Mutating a nanobody against a bacterial carrier domain-containing protein

Target sequence: MTTEQAHSPRAISVDEALAWVAEMFEEPRENVQAATPRDEIPAWDSLGQLVLMAQLDERFGIRLTEAELPGLKSVQDILDVLQRHDRLTDGSLRTSA

Starting nanobody: QVQLVESGGGLVQAGGSLRLSCAASGFIDGIVLTRWYRQAPGKEREWVAAITARGGRPYYADSVKGRFTISRDNAKNTVYLQMNSLKPEDTAVYYCNVILLDEDGHQYKYWGQGTQVTVSA

The site is mostly helical. On the target, Leu47, Leu50, Val51, Met53 and Ala54 form a nonpolar patch, while Glu23, Glu26, Gln55, Asp57, Glu58, Arg59 and Arg63 offer polar and charged groups. Numbering is sequential along each chain, with no antibody scheme applied. All structures and outcomes here are computed, and none has been tested experimentally. Each mutant changes the nanobody and is compared with the working design, the best so far.

Val32Ile enlarges a CDR1 residue that rests against the target's Ala54, Gln55 and Glu58. Predicted affinity falls. Isoleucine meets the same residues, so its extra carbon finds no new partner and may crowd a spot that valine already fills.

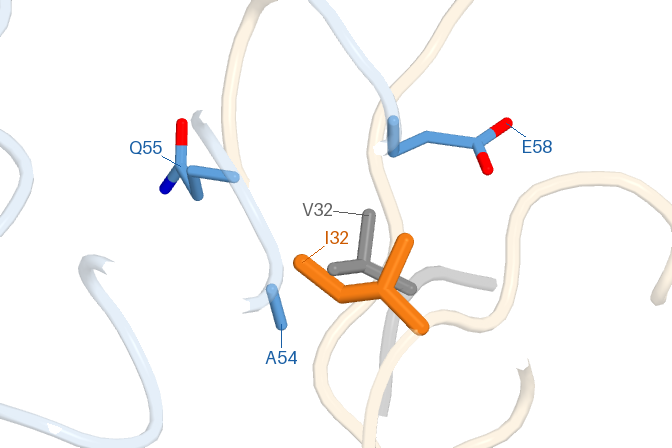
Val32Ile beside target Ala54, Gln55 and Glu58, with the old side chain gray, the new one orange and target residues blue. Here and below, any dashes link polar atoms that lie close in one sampled model; a bond that most other predictions lack is treated as absent in the text.

Gln107Ile replaces a CDR3 glutamine that hydrogen-bonds to target Gln55 and, through its backbone, to target Glu23. Predicted binding is much weaker, and the nanobody has no reliable placement. Isoleucine's side chain cannot form hydrogen bonds, which probably deprives the loop of an anchor.

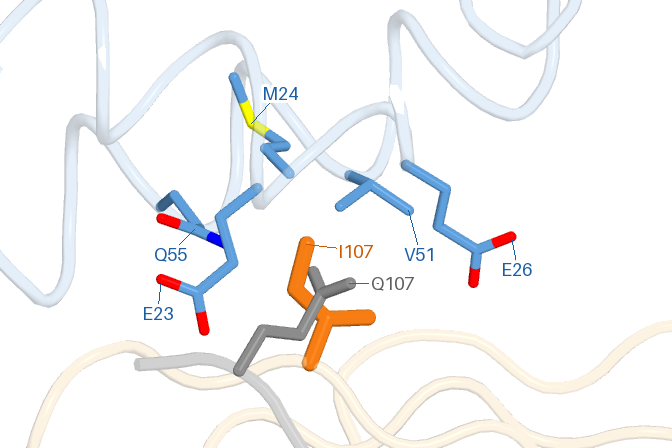
Gln107Ile with target Glu23, Met24, Glu26, Val51 and Gln55.

Leu101Arg puts a positive charge in CDR3 where leucine lies against target Gln55. Predicted affinity drops sharply. The modelled complex is too uncertain to read contacts from, but a long, charged side chain may be a poor substitute for compact nonpolar packing.

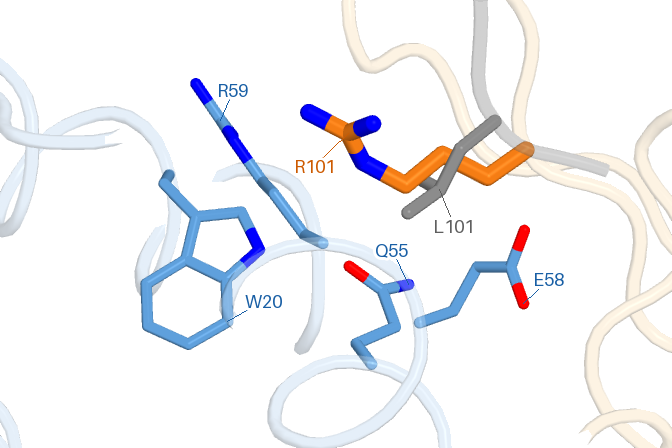
Leu101Arg with target Trp20, Gln55, Glu58 and Arg59.

His106Asn changes a CDR3 histidine that both leans on target Glu23 and hydrogen-bonds to it. The mutant's predicted affinity is lower. Asparagine only grazes the glutamate, suggesting that it lacks the reach and surface of the ring.

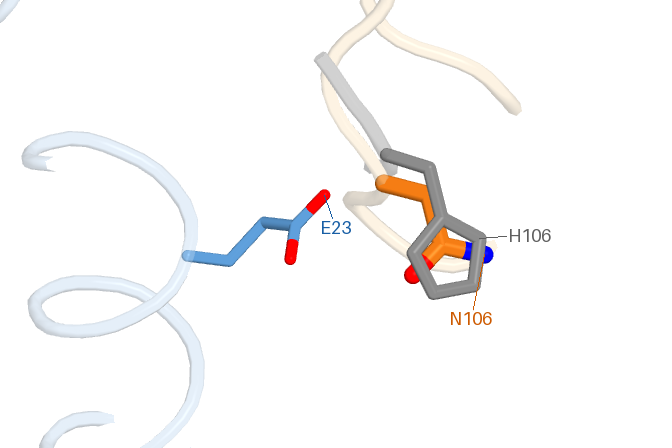
His106Asn beside target Glu23.

Ile31Tyr places an aromatic ring at a CDR1 position with no lasting target contact. Predicted affinity rises, and this mutant becomes the working design. Tyrosine merely brushes target Glu58, and the nanobody's Leu33 loses its packing against target Val51, so the contacts do not explain the gain.

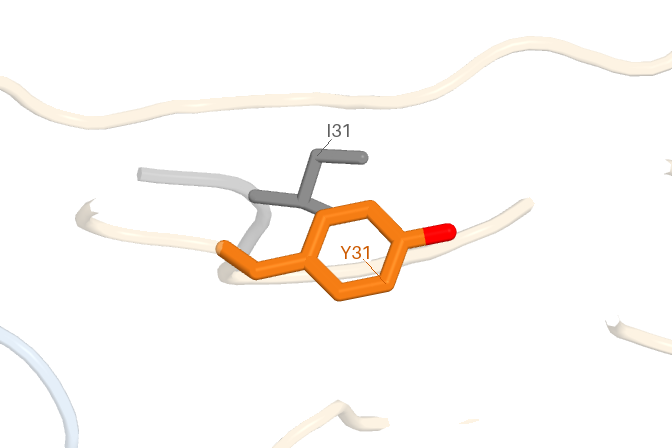
Ile31Tyr, with no target residue near enough to be drawn.

Gly55Ser adds a side chain to a CDR2 glycine that skims target Arg63. Predicted binding weakens. Serine lightly touches target Asp57 instead, and the nanobody's Leu33 gains contact with target Val51 and Ala54. These changes do not account for the loss; perhaps the loop needs glycine's backbone freedom.

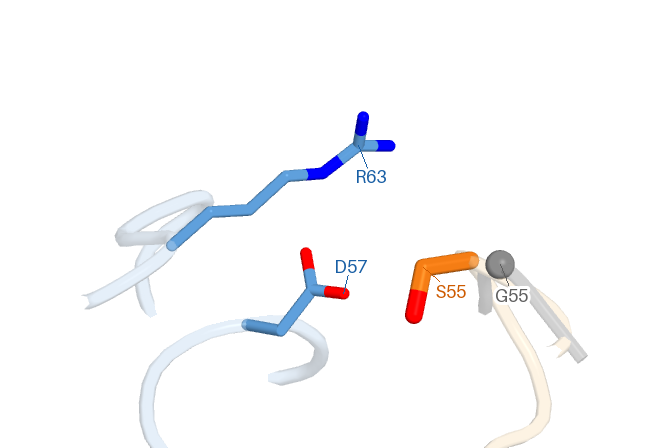
Gly55Ser with target Asp57 and Arg63.

Arg54Gly removes a CDR2 side chain that lies along target Asp57 and Glu58. Predicted affinity is about the same, and the working design keeps arginine. Glycine makes only glancing contact with target Asp57 and Arg63. Arginine seems to contribute little overall, possibly because nearby target arginines offset its attraction to the acids.

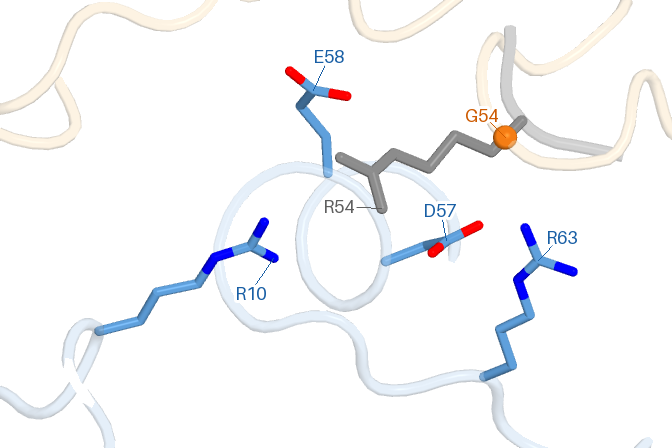
Arg54Gly with target Arg10, Asp57, Glu58 and Arg63.

Val32Asn makes the CDR1 contact with target Ala54, Gln55 and Glu58 polar. Predicted affinity is far lower, and no dependable binding geometry emerges. Burying an amide here is probably costly. Taken with the isoleucine result, this suggests a position that needs both nonpolar character and valine's size.

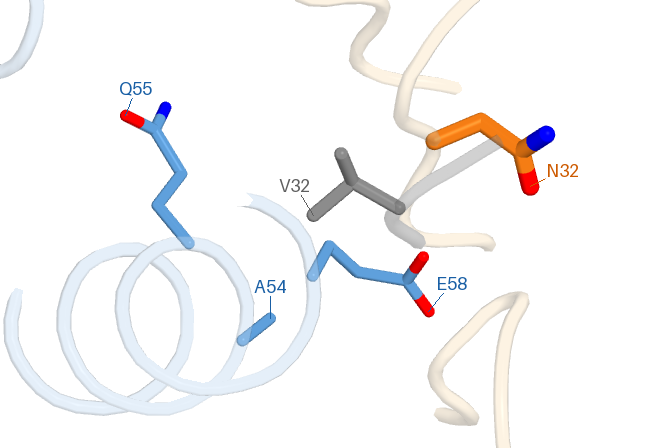
Val32Asn with target Ala54, Gln55 and Glu58.

Leu101Asp brings a negative charge to the leucine position next to target Gln55. Predicted binding weakens greatly, and the nanobody's placement becomes uncertain. Since charges of both signs fare badly, the likely common cause is the loss of leucine's nonpolar packing.

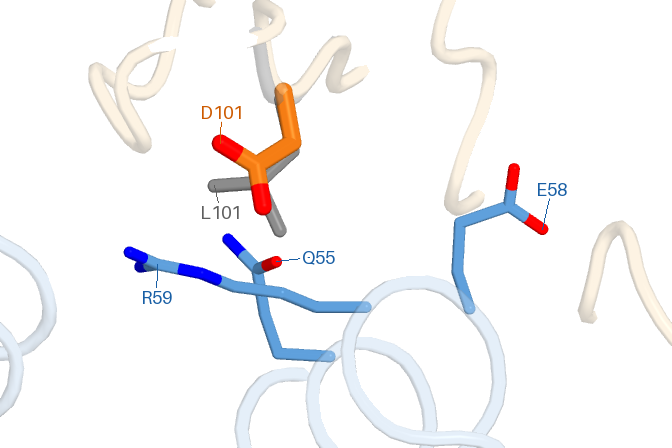
Leu101Asp with target Gln55, Glu58 and Arg59.

Arg54His substitutes a ring for the arginine lying along target Asp57 and Glu58. Predicted affinity hardly moves, so arginine stays. Histidine touches and hydrogen-bonds to target Asp57, and the nanobody's Leu33 regains target Val51. With glycine doing about as well, this position appears tolerant.

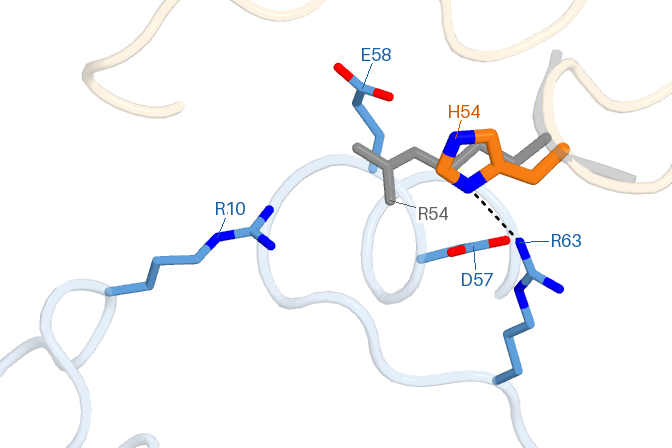
Arg54His with target Arg10, Asp57, Glu58 and Arg63.

Gly30Ser alters a CDR1 glycine in faint contact with target Glu58. Predicted affinity falls. Serine's contact is just as faint, while the backbone hydrogen bond from the nanobody's Gln107 to target Glu23 disappears. A side chain here may disturb the loop and shift the fit.

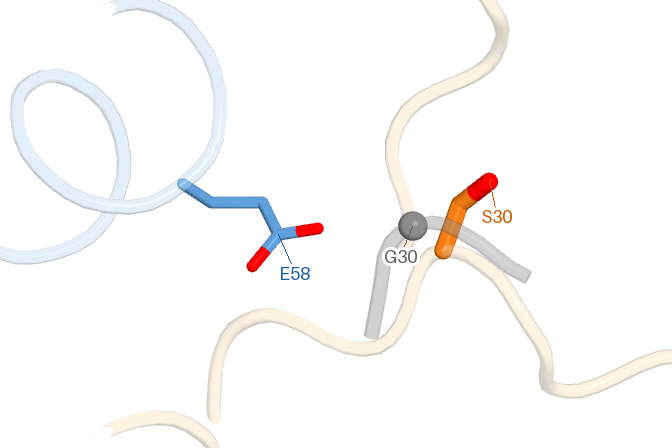
Gly30Ser beside target Glu58.

Gly105Thr introduces a branched side chain where CDR3 passes lightly over target Trp20, Glu23 and Arg59. Predicted binding is far weaker. Threonine presses against target Arg59, and the nanobody's Asp104 loses its backbone hydrogen bond to that residue. Elsewhere, the nanobody's Val32 and Leu33 lose contact with target Gln55 and Leu50 respectively, although other packing forms on the nonpolar patch. The added bulk probably displaces the loop.

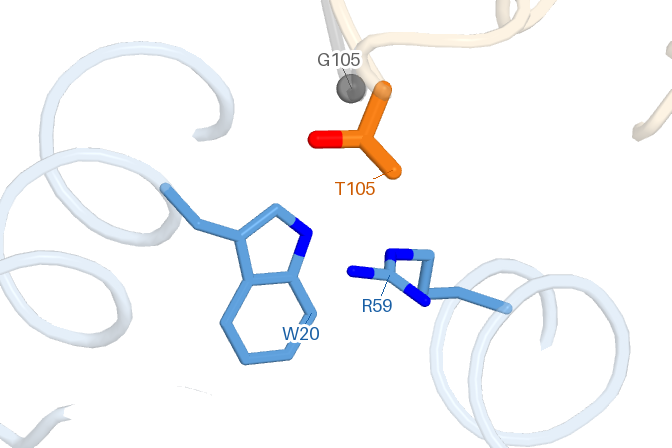
Gly105Thr with target Trp20 and Arg59.

Ile99Leu moves the branch point of a CDR3 side chain that sits against target Val51. Predicted affinity is higher, and the mutation joins Ile31Tyr in the working design. Leucine itself only grazes target Val51 and Gln55, but the nanobody's Leu33 now meets target Val51, and its Gln107 settles against target Glu23 and Met24. The benefit seems to come from letting neighbors fit better.

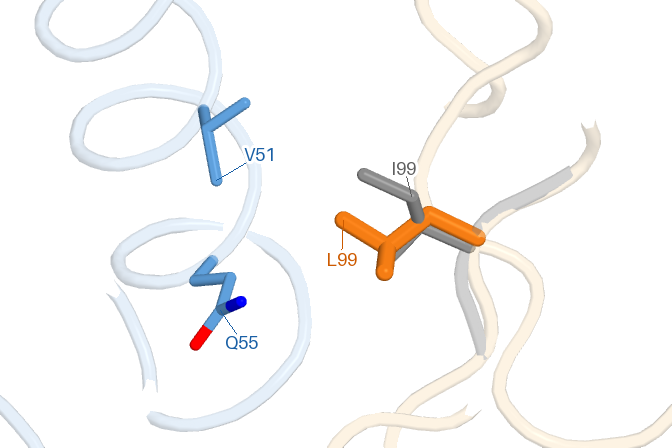
Ile99Leu with target Val51 and Gln55.

Gly30Thr changes the CDR1 glycine that skirts target Glu58. The result is weaker predicted binding. Threonine, like serine, adds no firm contact, which again suggests that the loop is better off with glycine's flexibility.

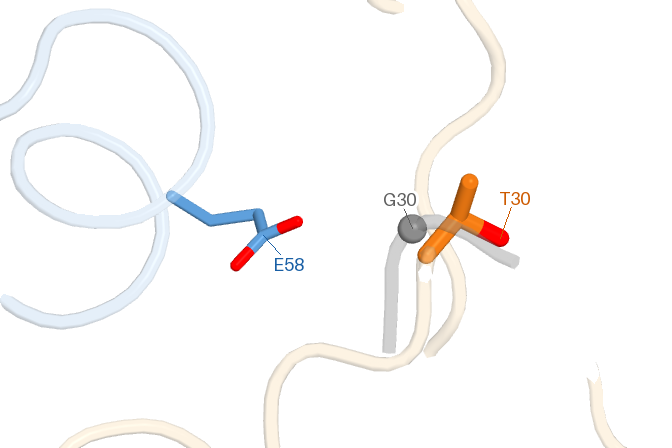
Gly30Thr beside target Glu58.

Tyr59Leu trades a CDR2 ring resting on target Leu50 for a smaller aliphatic side chain. Predicted affinity rises, and the working design takes on this mutation too. Leucine contacts target Ser46, Leu47 and Leu50, and the nanobody's Thr52 and Arg57 also close in on Leu50. The smaller residue probably lets CDR2 sit more snugly on the nonpolar patch.

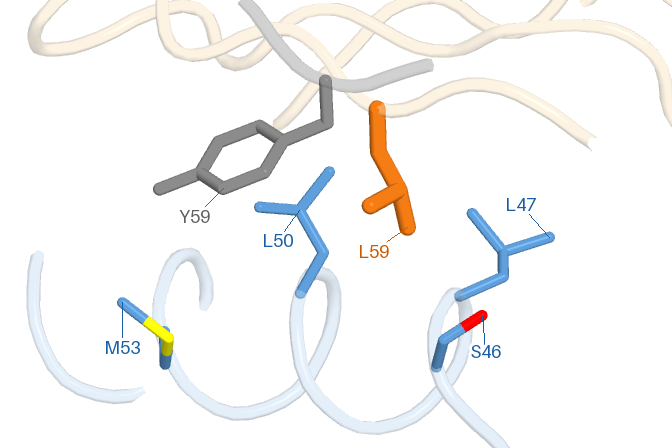
Tyr59Leu with target Ser46, Leu47, Leu50 and Met53.

Gln107Leu replaces the glutamine that now lies against target Glu23 and Met24 and hydrogen-bonds to Glu23 and Gln55. Predicted affinity falls steeply. Leucine touches target Met24 and Gln55, but the hydrogen bonds are gone. As with isoleucine, nonpolar contact apparently cannot make up for them.

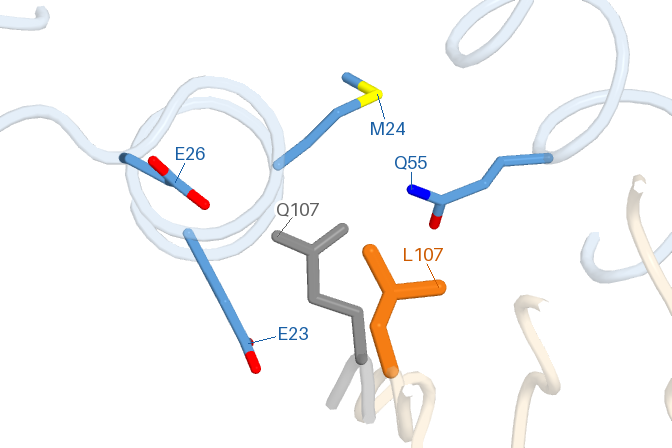
Gln107Leu with target Glu23, Met24, Glu26 and Gln55.

Leu33Met lengthens a CDR1 side chain in contact with target Val51. Predicted binding is essentially unchanged, and leucine is kept. Methionine reaches target Leu50 as well as Val51, and the nanobody's Leu99 packs more closely against Val51. Either nonpolar side chain seems to serve.

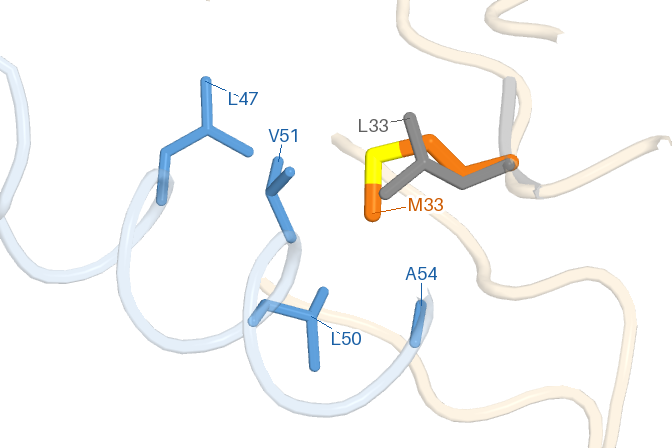
Leu33Met with target Leu47, Leu50, Val51 and Ala54.

The best design carries Ile31Tyr, Tyr59Leu and Ile99Leu. Its predicted affinity is much higher than that of the starting nanobody, and its interface is modelled with confidence.

Final nanobody: QVQLVESGGGLVQAGGSLRLSCAASGFIDGYVLTRWYRQAPGKEREWVAAITARGGRPLYADSVKGRFTISRDNAKNTVYLQMNSLKPEDTAVYYCNVLLLDEDGHQYKYWGQGTQVTVSA

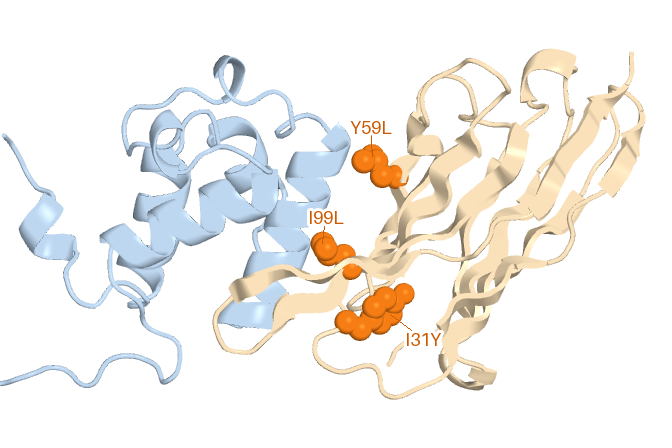
The whole final complex, with the target pale blue, the nanobody pale orange and the side chains that differ from the start as orange spheres.

The predictions favor a binder that covers the target's nonpolar patch with modestly sized side chains. On the nanobody, that means valine at 32 against target Ala54, leucine or methionine at 33 against target Val51, and leucine at 59 against target Leu47 and Leu50. Leucine is also favored at 99 and tyrosine at 31, though neither makes much direct contact.

At the polar part of the site, the predictions favor hydrogen-bonding residues in CDR3: His106 for target Glu23, and Gln107 for target Glu23 and Gln55, with the nanobody's Leu101 lying against target Gln55 and Arg59. The nanobody's Lys109 forms a salt bridge with target Glu26, but no mutant tests its value. Nanobody position 54 accepts arginine, histidine or glycine.

The changes to avoid, by these predictions, are a larger or polar residue at nanobody position 32, a charge at 101, asparagine at 106, an aliphatic residue at 107, and side chains added to the glycines at 30, 55 and especially 105.